# Substitutions in a minibinder against Brevundimonas VapC

The site considered here on ribonuclease VapC from Brevundimonas mixes aromatic and aliphatic side chains with acidic and basic ones. A binder must cover the nonpolar surface without stranding charged groups away from water or a partner. All structures are modeled, and every binding effect is a prediction rather than a measurement.

Target sequence: MKAIIDSSVVIKWFVKEDGADESLDLRFQPLAAPDLLLVECANVFWKKVRRQEYQADDAVLALGAIERANISLSPAYGLASRAFDIGRALDHAVYDCFYLALAERLSLPLITADAKLMSKATLERTSVRVLNLSNWKTVLDAD

Starting binder: MELEEEVKAILERLGSFDDDDDWFLERAQKLARKLLKAIKASGDEESEEGIAIYRSVAAFAEFVKERAEKRSQ

Predicted complex (target, then binder):
Amino acid sequence: MKAIIDSSVVIKWFVKEDGADESLDLRFQPLAAPDLLLVECANVFWKKVRRQEYQADDAVLALGAIERANISLSPAYGLASRAFDIGRALDHAVYDCFYLALAERLSLPLITADAKLMSKATLERTSVRVLNLSNWKTVLDAD
Amino acid sequence: MELEEEVKAILERLGSFDDDDDWFLERAQKLARKLLKAIKASGDEESEEGIAIYRSVAAFAEFVKERAEKRSQ
């Protein structure tokens, strides 16, 4: 298992936006996430469809492909207390802190494209390595 | 299963779409070509990891194919 990823990364596999090229090589890696990943991806696509930025039929196809991707999904139950504690410490949305809680449990880095999460994790010196999608390969290859 | 042959089949199917401006088509082809190269280099066509990566690439290729087919109708 290589890393935890969040919806900000996975969406770039199916939406043309900044960071899409950096996310491509992650598809070759064994990845993990809490099963909340599917919930967040569904919500992201739902918003994009409402904003007329994405076709509804394409979103259904993309969600199906995410379910078949090389991502080990762990149940989010059992993470809530730790995710809450992390969210208080970082002053950050608890949903994102489930990804940090799982990364901590599995002793894996988290790769994200969320600049706010990156900034807060850096300031608080969390025990979880949080890597920017923009340079994940360079950082992990240096290890 | 013959992963090398399955990946070649993905590339053949993707190649039947004549749309150089399809961003997803280009990316699916790039992924499949990288996977084919990795299979040839390793010689390990039936590892659990190789099969899991193949499924991921195949699922993305199917997304691209079905999206393209809907737009051509």

The 73-residue binder meets the site with its second and third helices and serves as the first lead. Each design modifies the current lead and is compared with it. Target residues are identified as such; all others belong to the binder.

## L31I and F60M

L31, on helix 2, packs against target L24, R27 and F28, while F60, on helix 3, lies against target F14 and R27. Replacing them with isoleucine and methionine sharply lowers predicted affinity. No reliable complex emerges. Both replacements are hydrophobic, suggesting that shape matters at one or both positions.

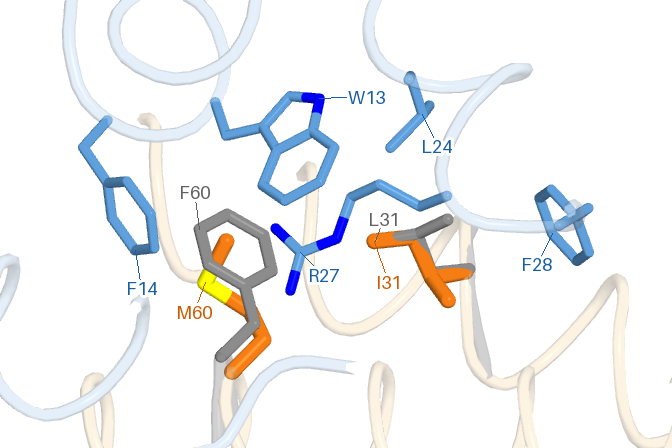
L31I and F60M near target F14, L24, R27 and F28, with old side chains in gray, new ones in orange and target residues in blue. In every panel, a dashed line is a polar contact in that particular model; the text goes by what most predictions agree on, which may be fewer bonds.

## R27N and K34Y

On helix 2, R27 forms a salt bridge with target D21, hydrogen-bonds to the target A20 backbone and touches target L24. K34 pairs with target D25 and rests on target F28. Against the current lead, R27N with K34Y is predicted to bind far more weakly. Its placement is uncertain, plausibly because neutral residues cannot maintain either salt bridge.

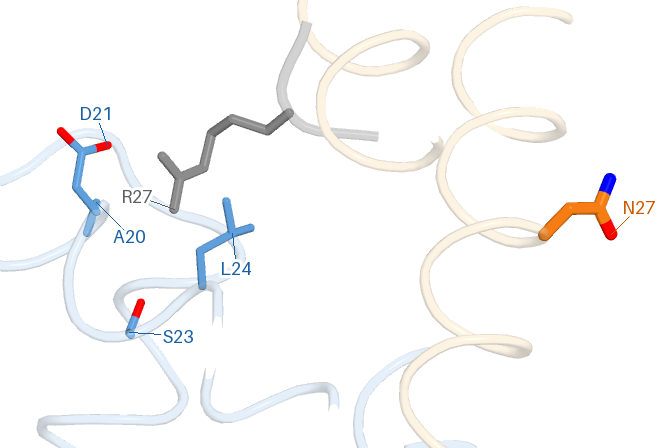
R27N, laid onto the earlier design's pose, near target A20, D21 and L24.

## A52M and F60I

A52, on helix 3, only grazes target N70, whereas F60 covers target F14 and R27. Predicted affinity following A52M and F60I turns out much lower. The binder finds no dependable orientation. Losing the ring at 60 is a possible cause, although the larger residue at 52 may contribute.

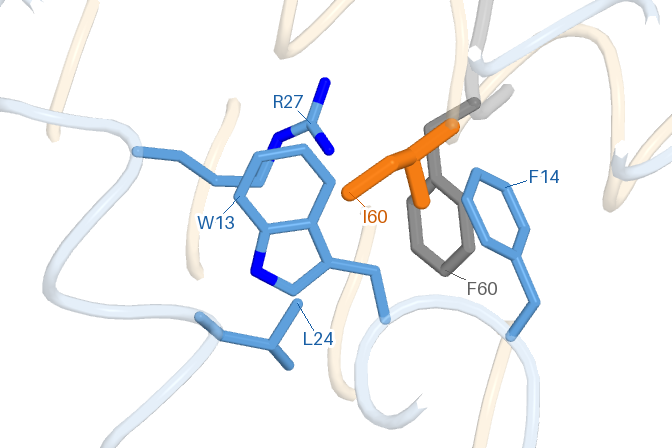
F60I near target F14, L24 and R27.

## R27H and K34V

R27 and K34, the partners of target D21 and D25, become histidine and valine. The pair greatly reduces modeled affinity, leaving no trustworthy pose. Histidine is mostly neutral and valine is nonpolar, so lost charge pairing is again a likely explanation.

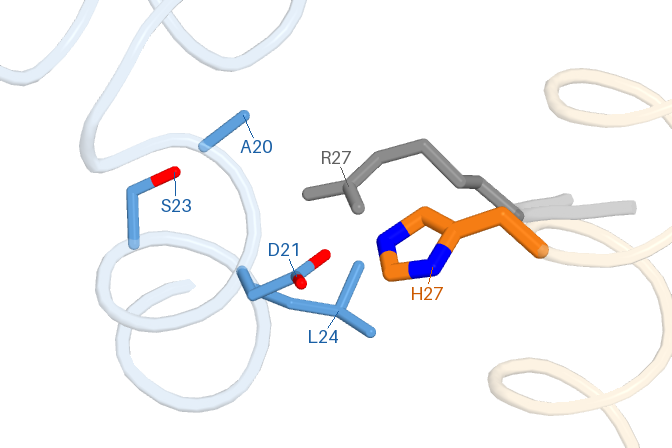
R27H, laid onto the earlier design's pose, near target A20, D21 and L24.

## W23E and A52N

W23, on helix 2, spans target V15, K16 and A20, and A52 sits at the fringe by target N70. Relative to the current lead, W23E with A52N is computed to be weaker. E23 touches only target K16, N52 remains marginal, and R27 loses its hydrogen bond to target A20. Glutamate may cover this partly nonpolar patch poorly.

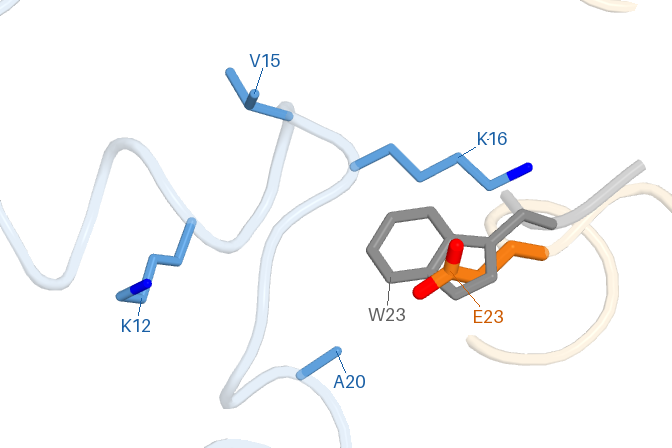
W23E near target V15, K16 and A20.

## R27K and K30D

R27 engages target A20, D21 and L24, and nearby K30 also touches target L24. Predicted affinity following R27K and K30D is about unchanged, and the lead stays. K27 keeps the salt bridge and the target L24 contact, D30 disengages, and S56 gains hydrogen bonds to target R27. A positive charge at 27 may be sufficient, with K30 contributing little.

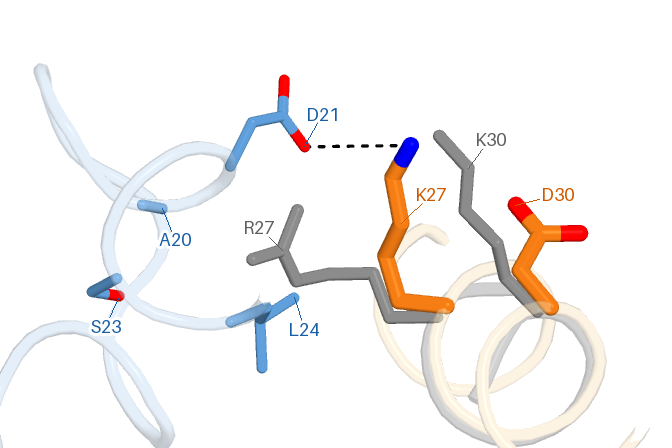
R27K and K30D near target A20, D21 and L24.

## W23Y and V57I

W23 lies across target V15, K16 and A20, while V57, on helix 3, has no lasting target contact. Tyrosine and isoleucine at these positions raise predicted affinity, and this design becomes the current lead. Y23 retains only target K16, but I57 now reaches target F28. The added methylene may improve nonpolar packing, though neither substitution is tested alone.

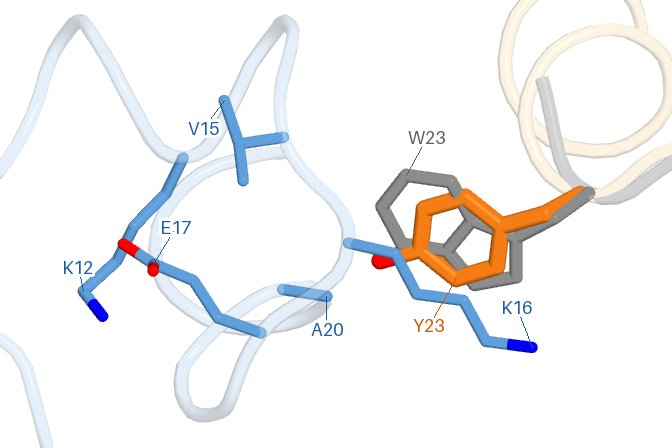
W23Y near target V15, K16 and A20.

## Y23H and A59L

Y23 touches target K16, and A59, on helix 3, fits against target A65 and R68. Compared with the current lead, Y23H with A59L is expected to be much weaker. Modeling yields no convincing complex. Leucine may crowd a space suited to alanine, but histidine's share of the loss is unknown.

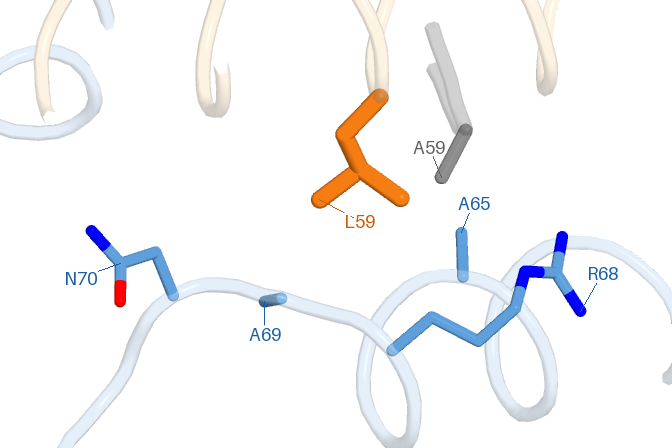
A59L near target A65, R68 and A69.

## E49I and F63D

On helix 3, E49 brushes target F28 and P30, while F63 packs among target F14, D58, L61 and A62. Computed affinity following E49I and F63D is far lower. The binding mode is unresolved. Aspartate probably suits this pocket badly, removing a ring and placing negative charge near target D58.

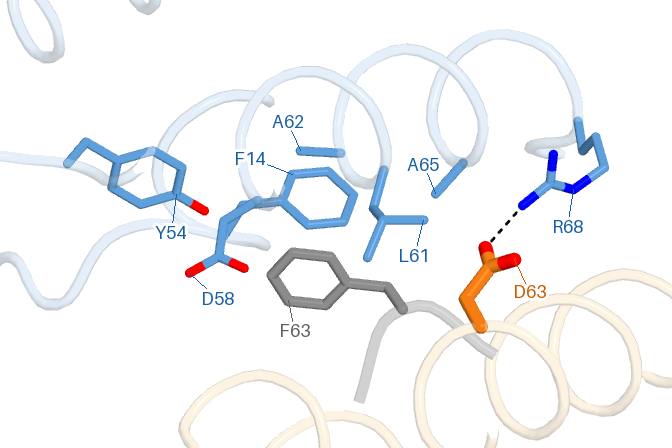
F63D near target F14, D58, L61 and A62.

## A38Q and K70R

A38, on helix 2, makes no steady contact, and K70, on helix 3, touches target D57 and pairs with target D58. Introducing glutamine and arginine increases predicted affinity, so both are carried forward. Q38 reaches target F28, and R70 keeps the lysine's contacts. Either extra coverage of the ring or better charge pairing by arginine could be responsible.

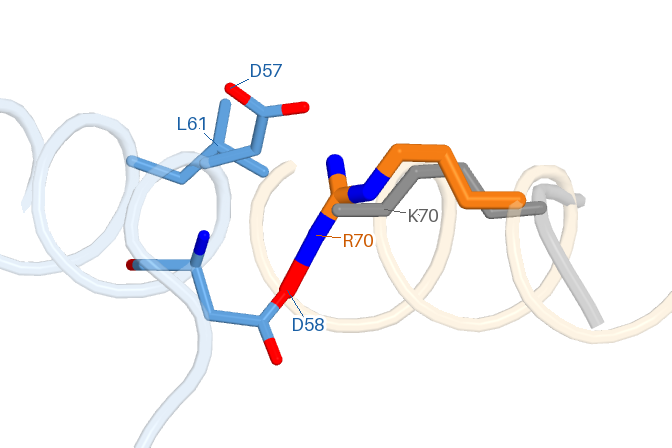
K70R near target D57, D58 and L61.

## S56V and F60D

S56, on helix 3, touches target A69, and F60 rests on target F14 and R27. Against the current lead, S56V with F60D is modeled as far weaker. V56 packs on target R27 and F28, while D60 pairs with target R27 but abandons target F14. Binder R27 loses target D21 and approaches the like-charged target R27, and I57 leaves target F28. The new salt bridge apparently cannot repay these losses.

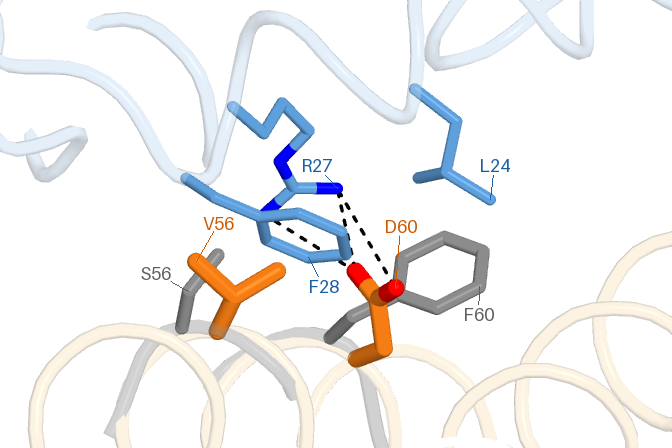
S56V and F60D near target L24, R27 and F28, with the old binder laid onto the new pose.

## L35A and I57F

L35 and I57 meet target F28 from helices 2 and 3. Predicted affinity following L35A and I57F is essentially level, and neither is kept. Both new residues still touch target F28, and R27 regains its hydrogen bond to target A20. The larger side chain may offset the smaller one.

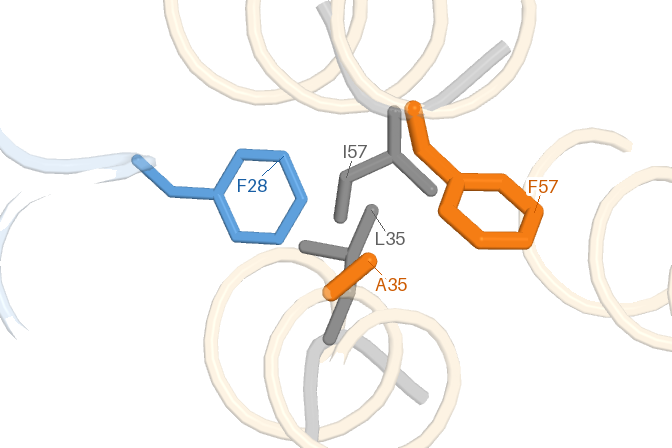
L35A and I57F near target F28.

## F24W and L31Y

On helix 2, F24 contacts target F14 and V15, and L31 contacts target L24, R27 and F28. Enlarging them to tryptophan and tyrosine cuts predicted affinity steeply. W24 additionally reaches target W13 and K16, and Y31 hydrogen-bonds to target D25, but K34 loses its salt bridge to that aspartate. Tyrosine may displace the lysine, and the added contacts do not appear to compensate.

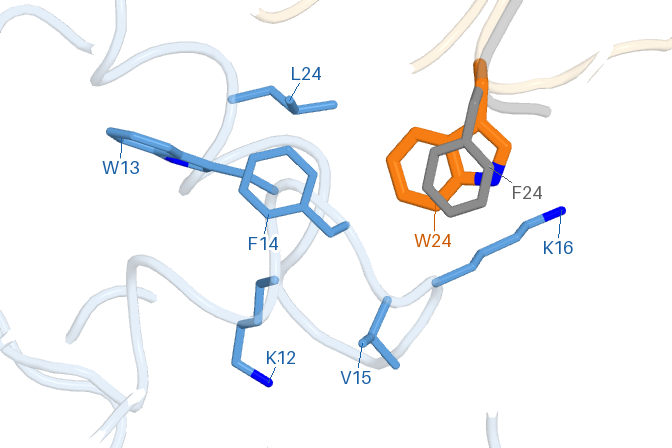
F24W near target W13, F14, V15 and K16.

## L31W and F60W

L31 and F60 both touch target R27, flanked by target F28 and F14 respectively. Relative to the current lead, tryptophan at both positions is predicted to be much weaker. W31 shifts toward target D25, and W60 hydrogen-bonds to the target W13 backbone. However, K34 loses target D25 and F28, and L35 also leaves target F28. The bulky rings probably push helix 2 out of position.

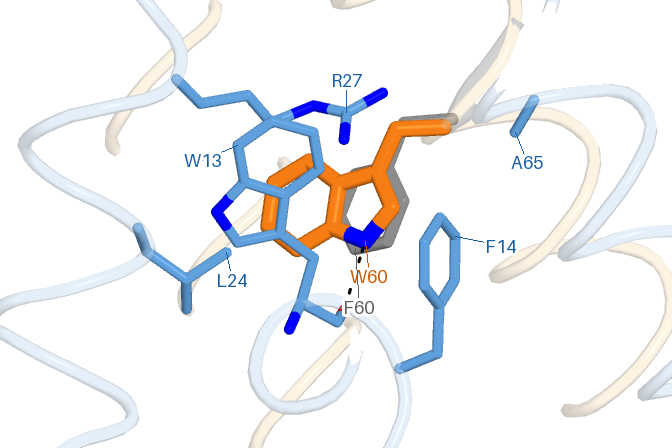
F60W near target W13, F14, L24 and R27.

## R27K and A52G

R27 pairs with target D21 and touches target L24, while A52 skims target N70. Computed affinity following R27K and A52G turns out higher, making this the current lead. Both positions keep their contacts. Y23 gains target A20 and a hydrogen bond to target D21, and S56 moves from target A69 to target R27. Smaller side chains may let the helices settle better, but the earlier R27K design was neutral, so credit remains uncertain.

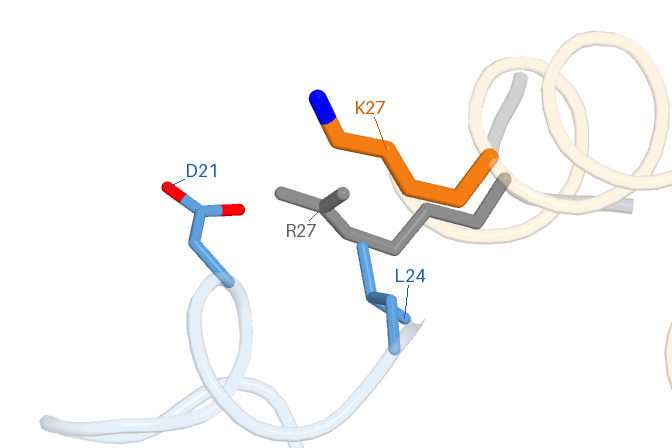
R27K near target D21 and L24.

## E2S and G15D

Neither E2, in the N-terminal loop, nor G15, on helix 1, steadily touches the target. E2S with G15D lowers predicted affinity, and the lead is retained. Both positions remain outside the interface, while S56 trades its packing on target R27 and hydrogen bond to target N70 for packing on target A69 and N70. The contacts offer no clear explanation.

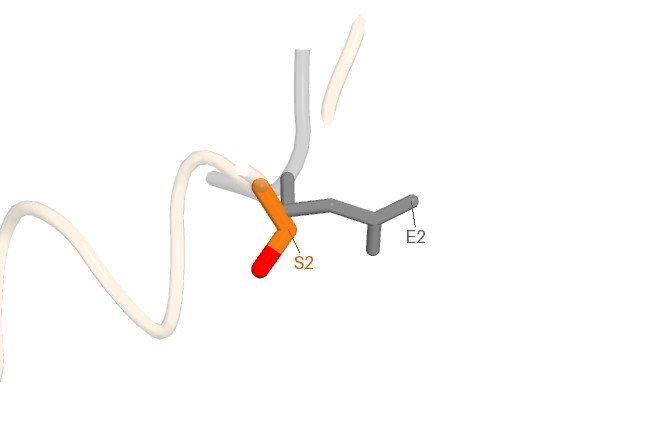
E2S, with no target residue close enough to be drawn.

## The final design

The best design combines W23Y, R27K, A38Q, A52G, V57I and K70R. It has a confidently modeled interface and is predicted to bind far more strongly than the starting binder.

Final binder: MELEEEVKAILERLGSFDDDDDYFLEKAQKLARKLLKQIKASGDEESEEGIGIYRSIAAFAEFVKERAERRSQ

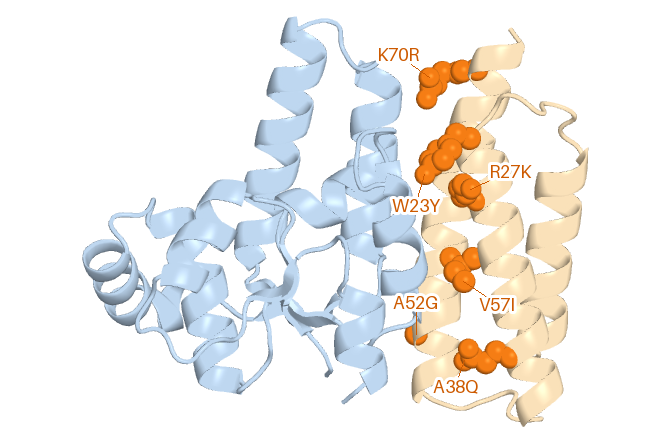
The final complex, with the target in pale blue, the binder in pale orange and side chains that differ from the start as orange spheres.

## What the target asks of a binder

Because substitutions come in pairs, single-position preferences are inferences. The predictions favor a closely fitted nonpolar center: phenylalanines at 24, 60 and 63 around target F14, with L31, L35, I53 and I57 around target F28. They also favor a small residue at 59, facing target A65 and R68, and tyrosine at 23, beside target K16 and D21.

Around this center, the favored binder offers positive charge to the target's aspartates: lysine or arginine at 27 for target D21, K34 for target D25, and R67 and R70 for target D58.

The predictions argue against neutralizing 27 and 34 together, placing acids at 23, 60 or 63, and resizing or reshaping the side chains at 31 and 60. New contacts appear to be a poor trade when they displace existing packing and salt bridges.